Shaping a minibinder to a bacterial dual specificity phosphatase

The target is the catalytic domain of a bacterial dual specificity phosphatase, a member of an enzyme family that removes phosphate groups from its substrates.

Target sequence: MRGAFDLIDERLWVGPAPFTPGDYRKLVDLGITHILCLQPINESESMGLSDHEIRDSAKQAGLSFTRVPIKNFDRFSMLEEVPKATIKVLELLSRGESVYIHCGAGINRAPTVAAAVIAARHSISVKAACDWISRLHPSAPDCGAVQQYIEAPKSSIDSTN

The starting design is a helical minibinder of 63 residues: MREDQKEFVRELVREYRKDKDITPAESHHFVVLRTIERYPDVSPKELSEIEIFSAREVKKELQ

A model of the two together, with the target as the first chain:
Amino acid sequence: MRGAFDLIDERLWVGPAPFTPGDYRKLVDLGITHILCLQPINESESMGLSDHEIRDSAKQAGLSFTRVPIKNFDRFSMLEEVPKATIKVLELLSRGESVYIHCGAGINRAPTVAAAVIAARHSISVKAACDWISRLHPSAPDCGAVQQYIEAPKSSIDSTN
Amino acid sequence: MREDQKEFVRELVREYRKDKDITPAESHHFVVLRTIERYPDVSPKELSEIEIFSAREVKKELQ
């Protein structure tokens, strides 16, 4: 069976929330250097993982950690936060990081941000970016949110690819 | 969540536990995907409940 931690583009990964030291070790073994977590703290807590526990687990594995919370299945949160998360991912990639974007199950929020990153990096359409993600990672990105990000002012995007 | 949905999730979690090559995070991902495939008409609220229930079941089976 194919794994759930999928490489989408150069140094860009998506998947579900890590739970255990074994999950973190697998991320490290894949060459990931930075976790970008899209879960709000209260969502992680409902899964049995405190913010302290998560940050400590990442630190012990040697992984850097950033949280850009997007409320699950909340249209307003998605539209507001996808641009912020996308900009952060692009900054990390520009610094040479290998970035793992995750949400809860790795099906909606993380693929959405990854699609926005792909669209920006390669100057391709929203449809092409969403198709790209879906071919490599079974998921359901919010392409409307990607479209809104692409239509926003572009002064914060520094991609020459 | 309906009881048939809960039992479907429990069965999947038990199934993936047998595979030593997948991690708990991977198991959670696959459980949610297969549950959505089985119950394609669930609301966003129900889907959020399924995600939480799956994660809790996956953690419970680790013990």

The site on the target takes in the amino-terminal residues through Phe5, the stretch from Pro16 to Lys26, the segment from Glu43 to Leu49, and the loops bearing Asn72, Phe73, Ala105, Ile107, His137 and Pro138. The binder meets it mainly with its second and third helices. All structures and binding outcomes here are computed predictions, and none has been measured. Each variant is made from the current lead, initially the starting design, and compared with it.

The first variant combines E51S, I52P and K59M in the binder's third helix. Glu51 hydrogen-bonds to the target's Asn72 and rests against Ala105, close to the like charge of Glu43. Ile52 grazes Ser46, while Lys59 lies on Phe19 and hydrogen-bonds to the backbone of Gly48. The variant is predicted to bind far worse, and no reliable complex emerges. A proline within the helix and the loss of polar contacts are both plausible causes.

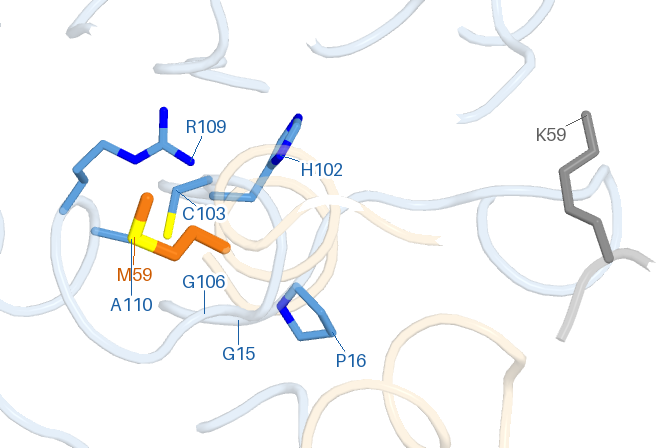
The K59M variant laid onto the earlier design's pose, with the old side chain gray, the new one orange and target residues, including Pro16, Cys103 and Arg109, blue. Throughout, dashed lines are the polar contacts of just the one model drawn; the text follows the consensus of the predictions, so the two can differ.

Next come F30S, I36M and P44Y. The binder's Phe30 covers the target's Gly3 and Ala4, Ile36 just reaches Ile107, and Pro44 sits against Phe73. Predicted binding is essentially unchanged. Ser30 has no lasting contact, Met36 settles against Ile107, and Tyr44 stays with Phe73. Either these positions are tolerant or the gains offset the loss.

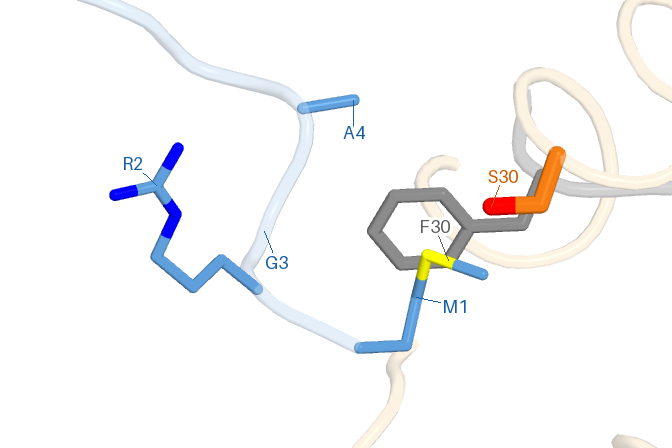
F30S beside target residues Met1 to Ala4.

Another variant brings together D21N, A25L and A55L. The binder's Asp21 brushes the target's Lys26. Ala25 nestles against Phe5 and Asp23, with a backbone hydrogen bond to the latter, and Ala55 touches Phe19 and Met47. The set is predicted to weaken binding greatly. Asn21 makes no stable contact, Leu25 lies instead against Pro16, Pro18 and Phe19, and Leu55 keeps only Met47. The binder's Pro24, Glu26 and His28 also lose contacts, suggesting that added bulk displaces the second helix.

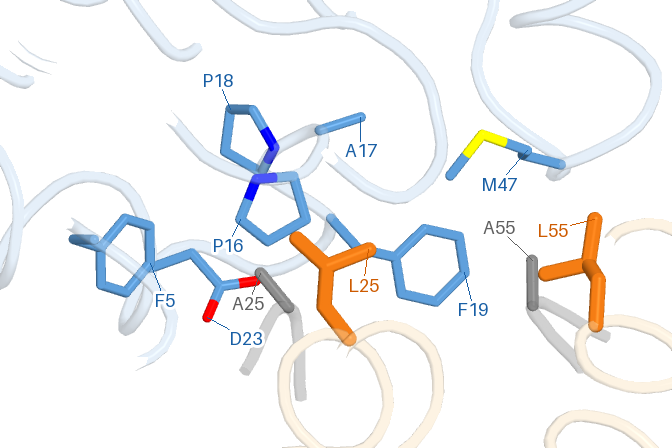
A25L and A55L with target residues including Phe5, Pro16, Phe19, Asp23 and Met47.

D41E lengthens a binder loop residue that has no consistent partner on the target. It makes no appreciable difference to predicted binding. Glu41 likewise finds no partner, as might be expected of a similar side chain away from the interface.

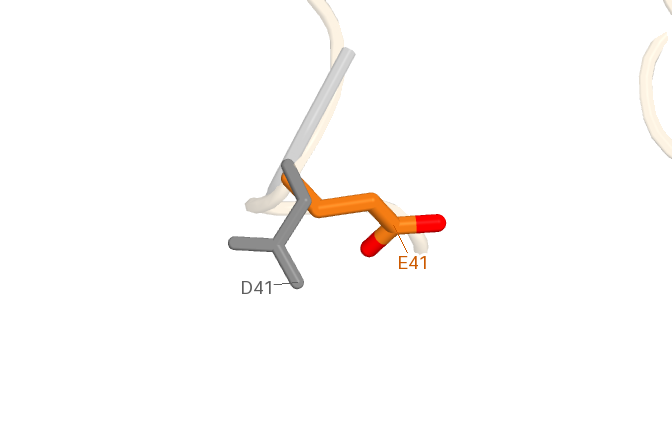
D41E, with no target residue near enough to be drawn.

E26D, E51Y and V58F are then tried together. The binder's Glu26 forms a salt bridge with the target's Lys26 and lies along Ala4 and Phe5. Glu51 bonds to Asn72, and Val58 touches Phe19. This variant is expected to be a much weaker binder, and its placement is uncertain. The shorter aspartate may fall short of Lys26, or the aromatic rings may crowd the interface.

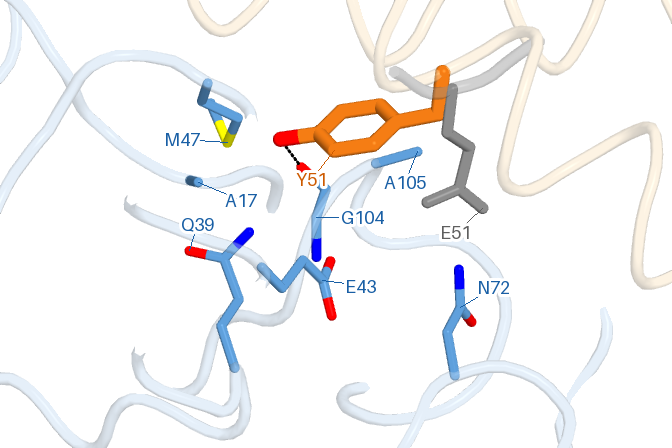
E51Y among target residues including Glu43, Met47, Asn72 and Ala105.

H29Q replaces a binder histidine that touches the target's Ala4 and Pro16 and hydrogen-bonds to the backbone of Ala105. The variant is predicted to bind about as well as the lead. Gln29 keeps the Pro16 contact and the Ala105 bond, and adds hydrogen bonds to His137 and the backbone of Ala4, while the binder's His28 leaves Ala105. Glutamine can apparently fill the polar role of histidine here without net gain.

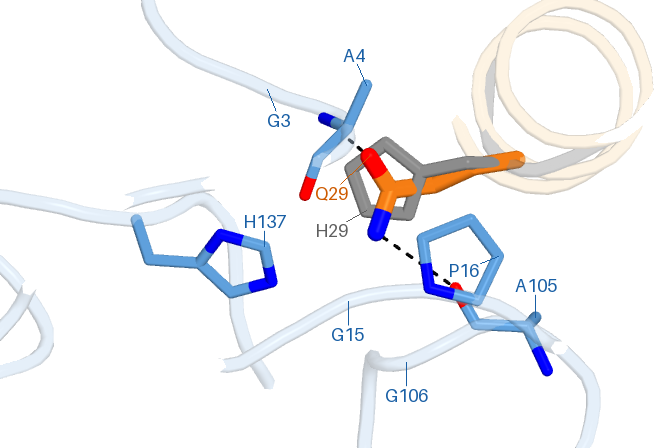
H29Q with target residues including Ala4, Pro16, Ala105 and His137.

The following variant carries L33D, P44K and K59M. In the lead, Leu33 lies against the target's Ile107 and Pro138, Pro44 against Phe73, and Lys59 between Phe19 and the Gly48 backbone. Together the mutations are predicted to impair binding severely, leaving no trustworthy model of the complex. Charges placed against nonpolar surfaces may be costly to strip of water, and methionine cannot replace lysine's hydrogen bond, but the effects cannot be separated.

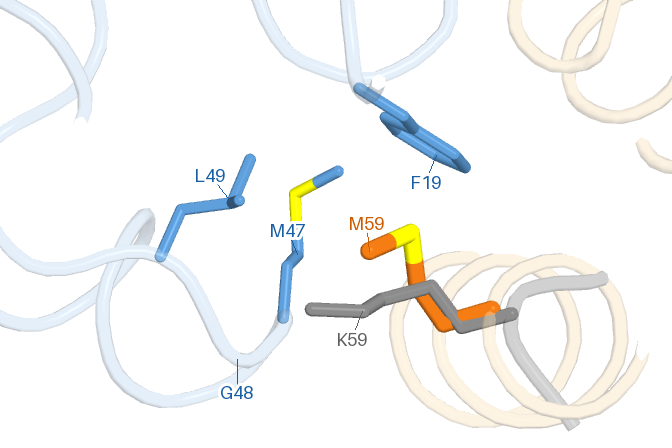
The K59M variant laid onto the earlier design's pose, near the target's Phe19, Met47, Gly48 and Leu49.

A25L returns with E51N and R56K. The binder's Ala25 adjoins the target's Phe5 and Asp23, Glu51 bonds to Asn72, and Arg56 hydrogen-bonds to the backbone of Ser46. Again the variant is predicted to bind far worse, with no dependable docking arrangement. Suspicion falls on positions 25 and 51, both altered in earlier setbacks, though neither is isolated here.

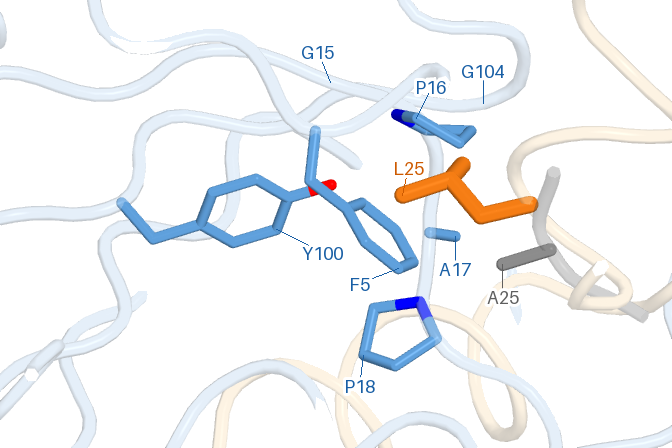
The A25L variant laid onto the earlier design's pose, near target residues including Phe5, Pro16 and Pro18.

R56V alone removes the binder arginine that bonds to the target's Ser46 backbone. Predicted binding holds steady. Val56 only skims Ser46, and the binder's Lys59 slips off Phe19, so neither that hydrogen bond nor that packing seems essential.

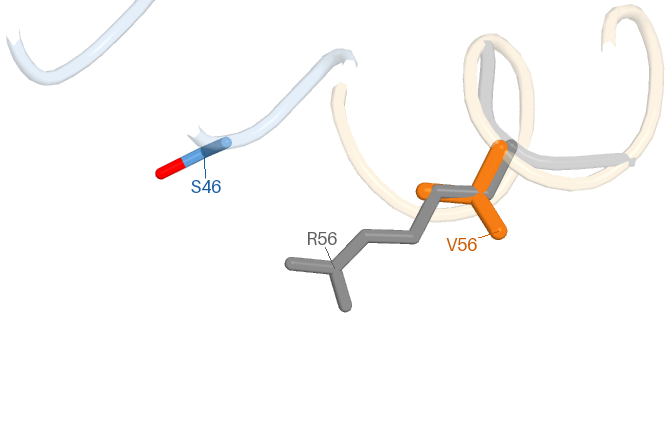
R56V beside the target's Ser46.

A25R puts a long, charged side chain in place of the binder alanine beside the target's Phe5 and Asp23. This single mutation is predicted to weaken binding drastically, and the binder no longer takes up a well-defined position. Although Asp23 offers an opposite charge, there is probably too little room for arginine. Crowding would also account for both variants containing Leu25.

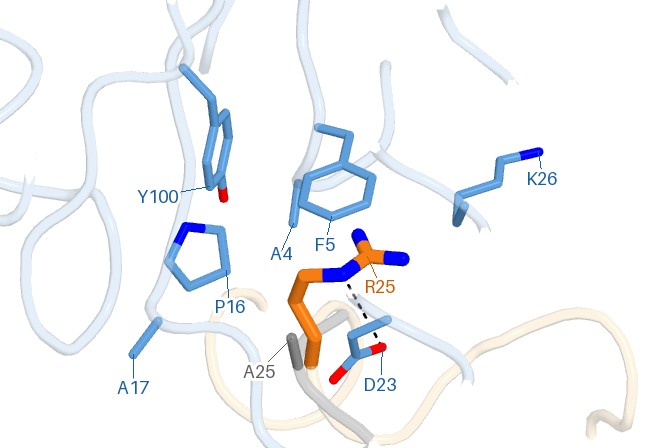
A25R with target residues including Phe5, Pro16, Asp23 and Lys26.

V32Q makes a polar residue of the binder valine touching the target's Ala105 and Ile107. The variant is expected to be neither a stronger nor a weaker binder. Gln32 keeps both contacts. Elsewhere, the binder's His28 and Glu51 gain contacts with Gly104, while Ala25, Glu26 and Lys59 give up some packing. Position 32 does not appear to need a hydrophobic side chain.

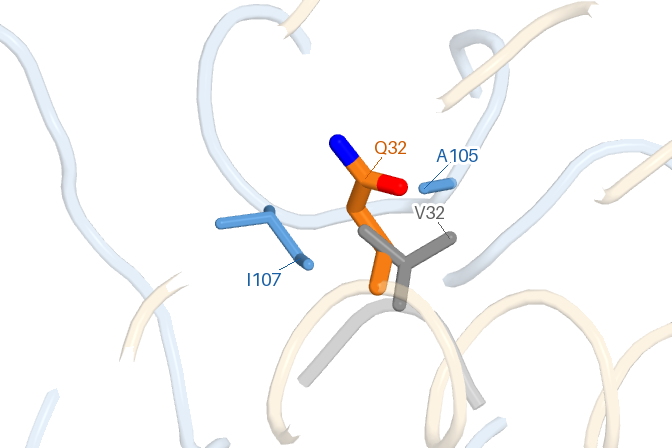
V32Q beside the target's Ala105 and Ile107.

F30N removes the binder's aromatic ring from the target's Gly3 and Ala4. Binding is predicted to stay much the same. Asn30 touches Met1 instead. Taken with the earlier serine variant, this suggests that the ring contributes little.

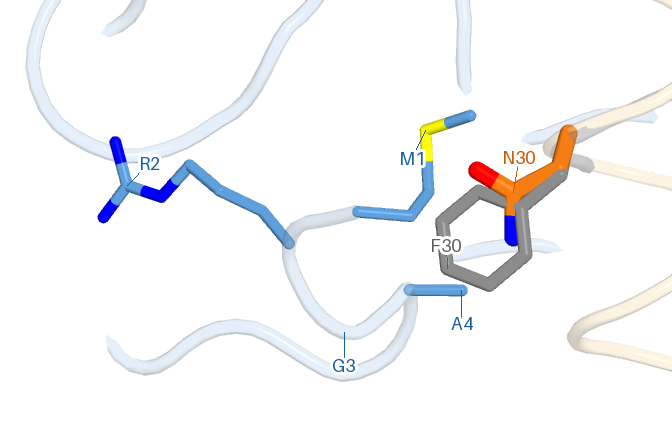
F30N beside target residues Met1 to Ala4.

K59R exchanges the binder lysine that meets the target's Phe19 and Gly48 for another positive residue. The predicted effect is negligible. Arg59 leaves Phe19 but lies against Gly48 and preserves the hydrogen bond to its backbone, and the binder's Leu62 reaches Thr20. Either basic side chain seems able to serve as the donor.

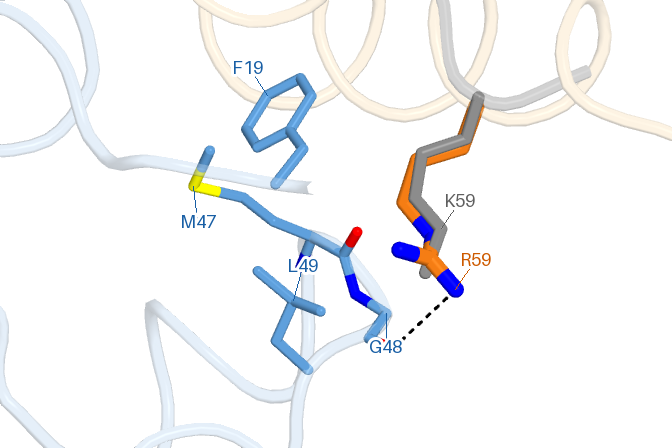
K59R near the target's Phe19, Met47, Gly48 and Leu49.

V32D introduces a negative charge where the binder's valine meets the target's Ala105 and Ile107. It is predicted to improve binding, and this variant becomes the current lead. Asp32 retains only Ala105, while the binder's Thr23, Glu26 and His29 gain contacts with the target's Lys26, Gly3 and His137, respectively. The second helix may be seating itself better. Since neutral glutamine brings no benefit, charge or shorter length could matter, but the contacts of Asp32 itself do not explain the gain.

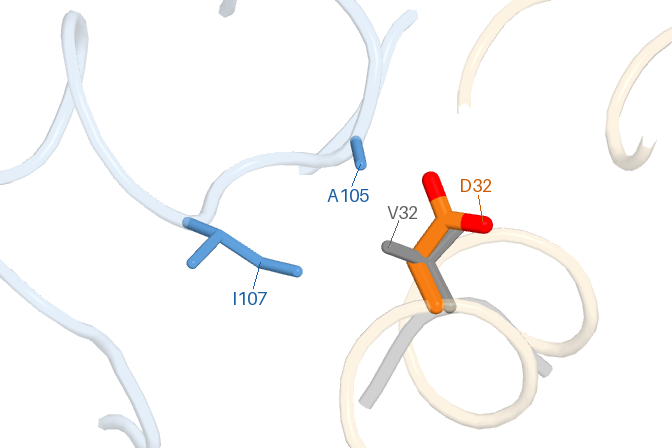
V32D beside the target's Ala105 and Ile107.

D19N, H29Y and L47I are added to this lead. The binder's Asp19 grazes the target's Arg2, and Leu47 rests on Phe73. His29 now touches Ala4, Pro16 and His137 and hydrogen-bonds to the backbones of Ala105 and Pro138. The combination is predicted to strengthen binding, and it becomes the current lead. Tyr29 gives up the Ala105 bond but keeps the other contacts and extends to Ile107. Asn19 brushes Met1, Ile47 remains on Phe73, and the binder's Ser48 and Lys59 gain hydrogen bonds to Asn72 and the Gly48 backbone. The larger ring may fill its niche more fully, though no one mutation can be credited.

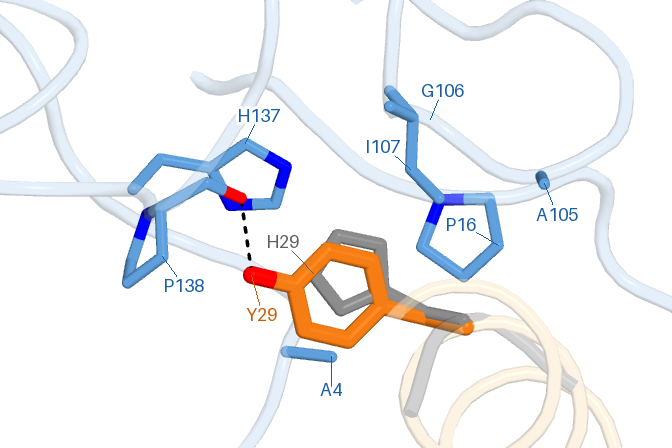
H29Y with target residues including Ala4, Pro16, Ile107, His137 and Pro138.

E51Y is now tried by itself. In the current lead, Glu51 still bonds to the target's Asn72 and touches Ala105 near Glu43, and it also forms a salt bridge with Arg109. The variant is predicted to bind worse and is set aside. Tyr51 lies against Phe73, Ala105 and Ile107 but makes neither polar interaction. Nonpolar contact apparently cannot make up for the carboxylate, which fits the poor predictions for the earlier combinations with serine, tyrosine or asparagine here.

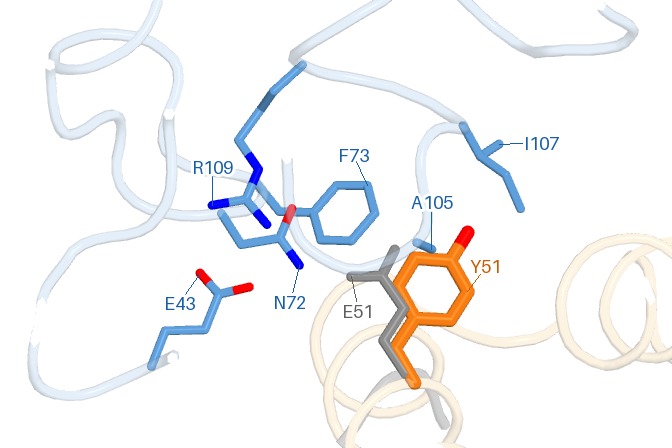
E51Y with the target's Glu43, Asn72, Phe73, Ala105, Ile107 and Arg109.

The best design overall carries D19N, H29Y, V32D and L47I. It is predicted to bind far better than the starting design, and its interface is modelled with confidence.

Final sequence: MREDQKEFVRELVREYRKNKDITPAESHYFVDLRTIERYPDVSPKEISEIEIFSAREVKKELQ

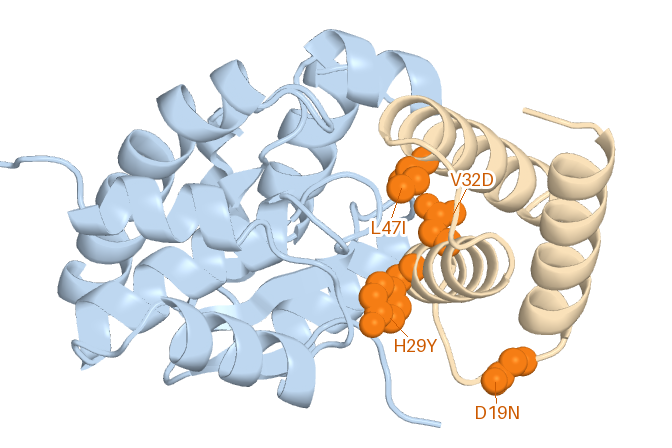
The final complex, with the target pale blue, the binder pale orange and the side chains that differ from the start as orange spheres.

For this target, the predictions most clearly favor a small residue at binder position 25, against the target's Phe5 and Asp23, and a glutamate at 51, facing Asn72 and Arg109 despite the nearby Glu43. They also favor aspartate at 32, beside Ala105. Position 29 accepts histidine or glutamine, and tyrosine belongs to the best combination, so a side chain that can both pack and hydrogen-bond suits it.

Evidence from combined mutations argues more tentatively for keeping binder Glu26 opposite the target's Lys26, a nonpolar residue at 33 against Ile107 and Pro138, compact side chains at 55 and 58 beside Phe19, and lysine or arginine at 59 for the Gly48 backbone. Binder positions 30, 41 and 56 tolerate the changes that could be judged there. The predictions chiefly warn against bulk at 25 and loss of the carboxylate at 51, and less firmly against charge at 33 or 44 and proline at 52.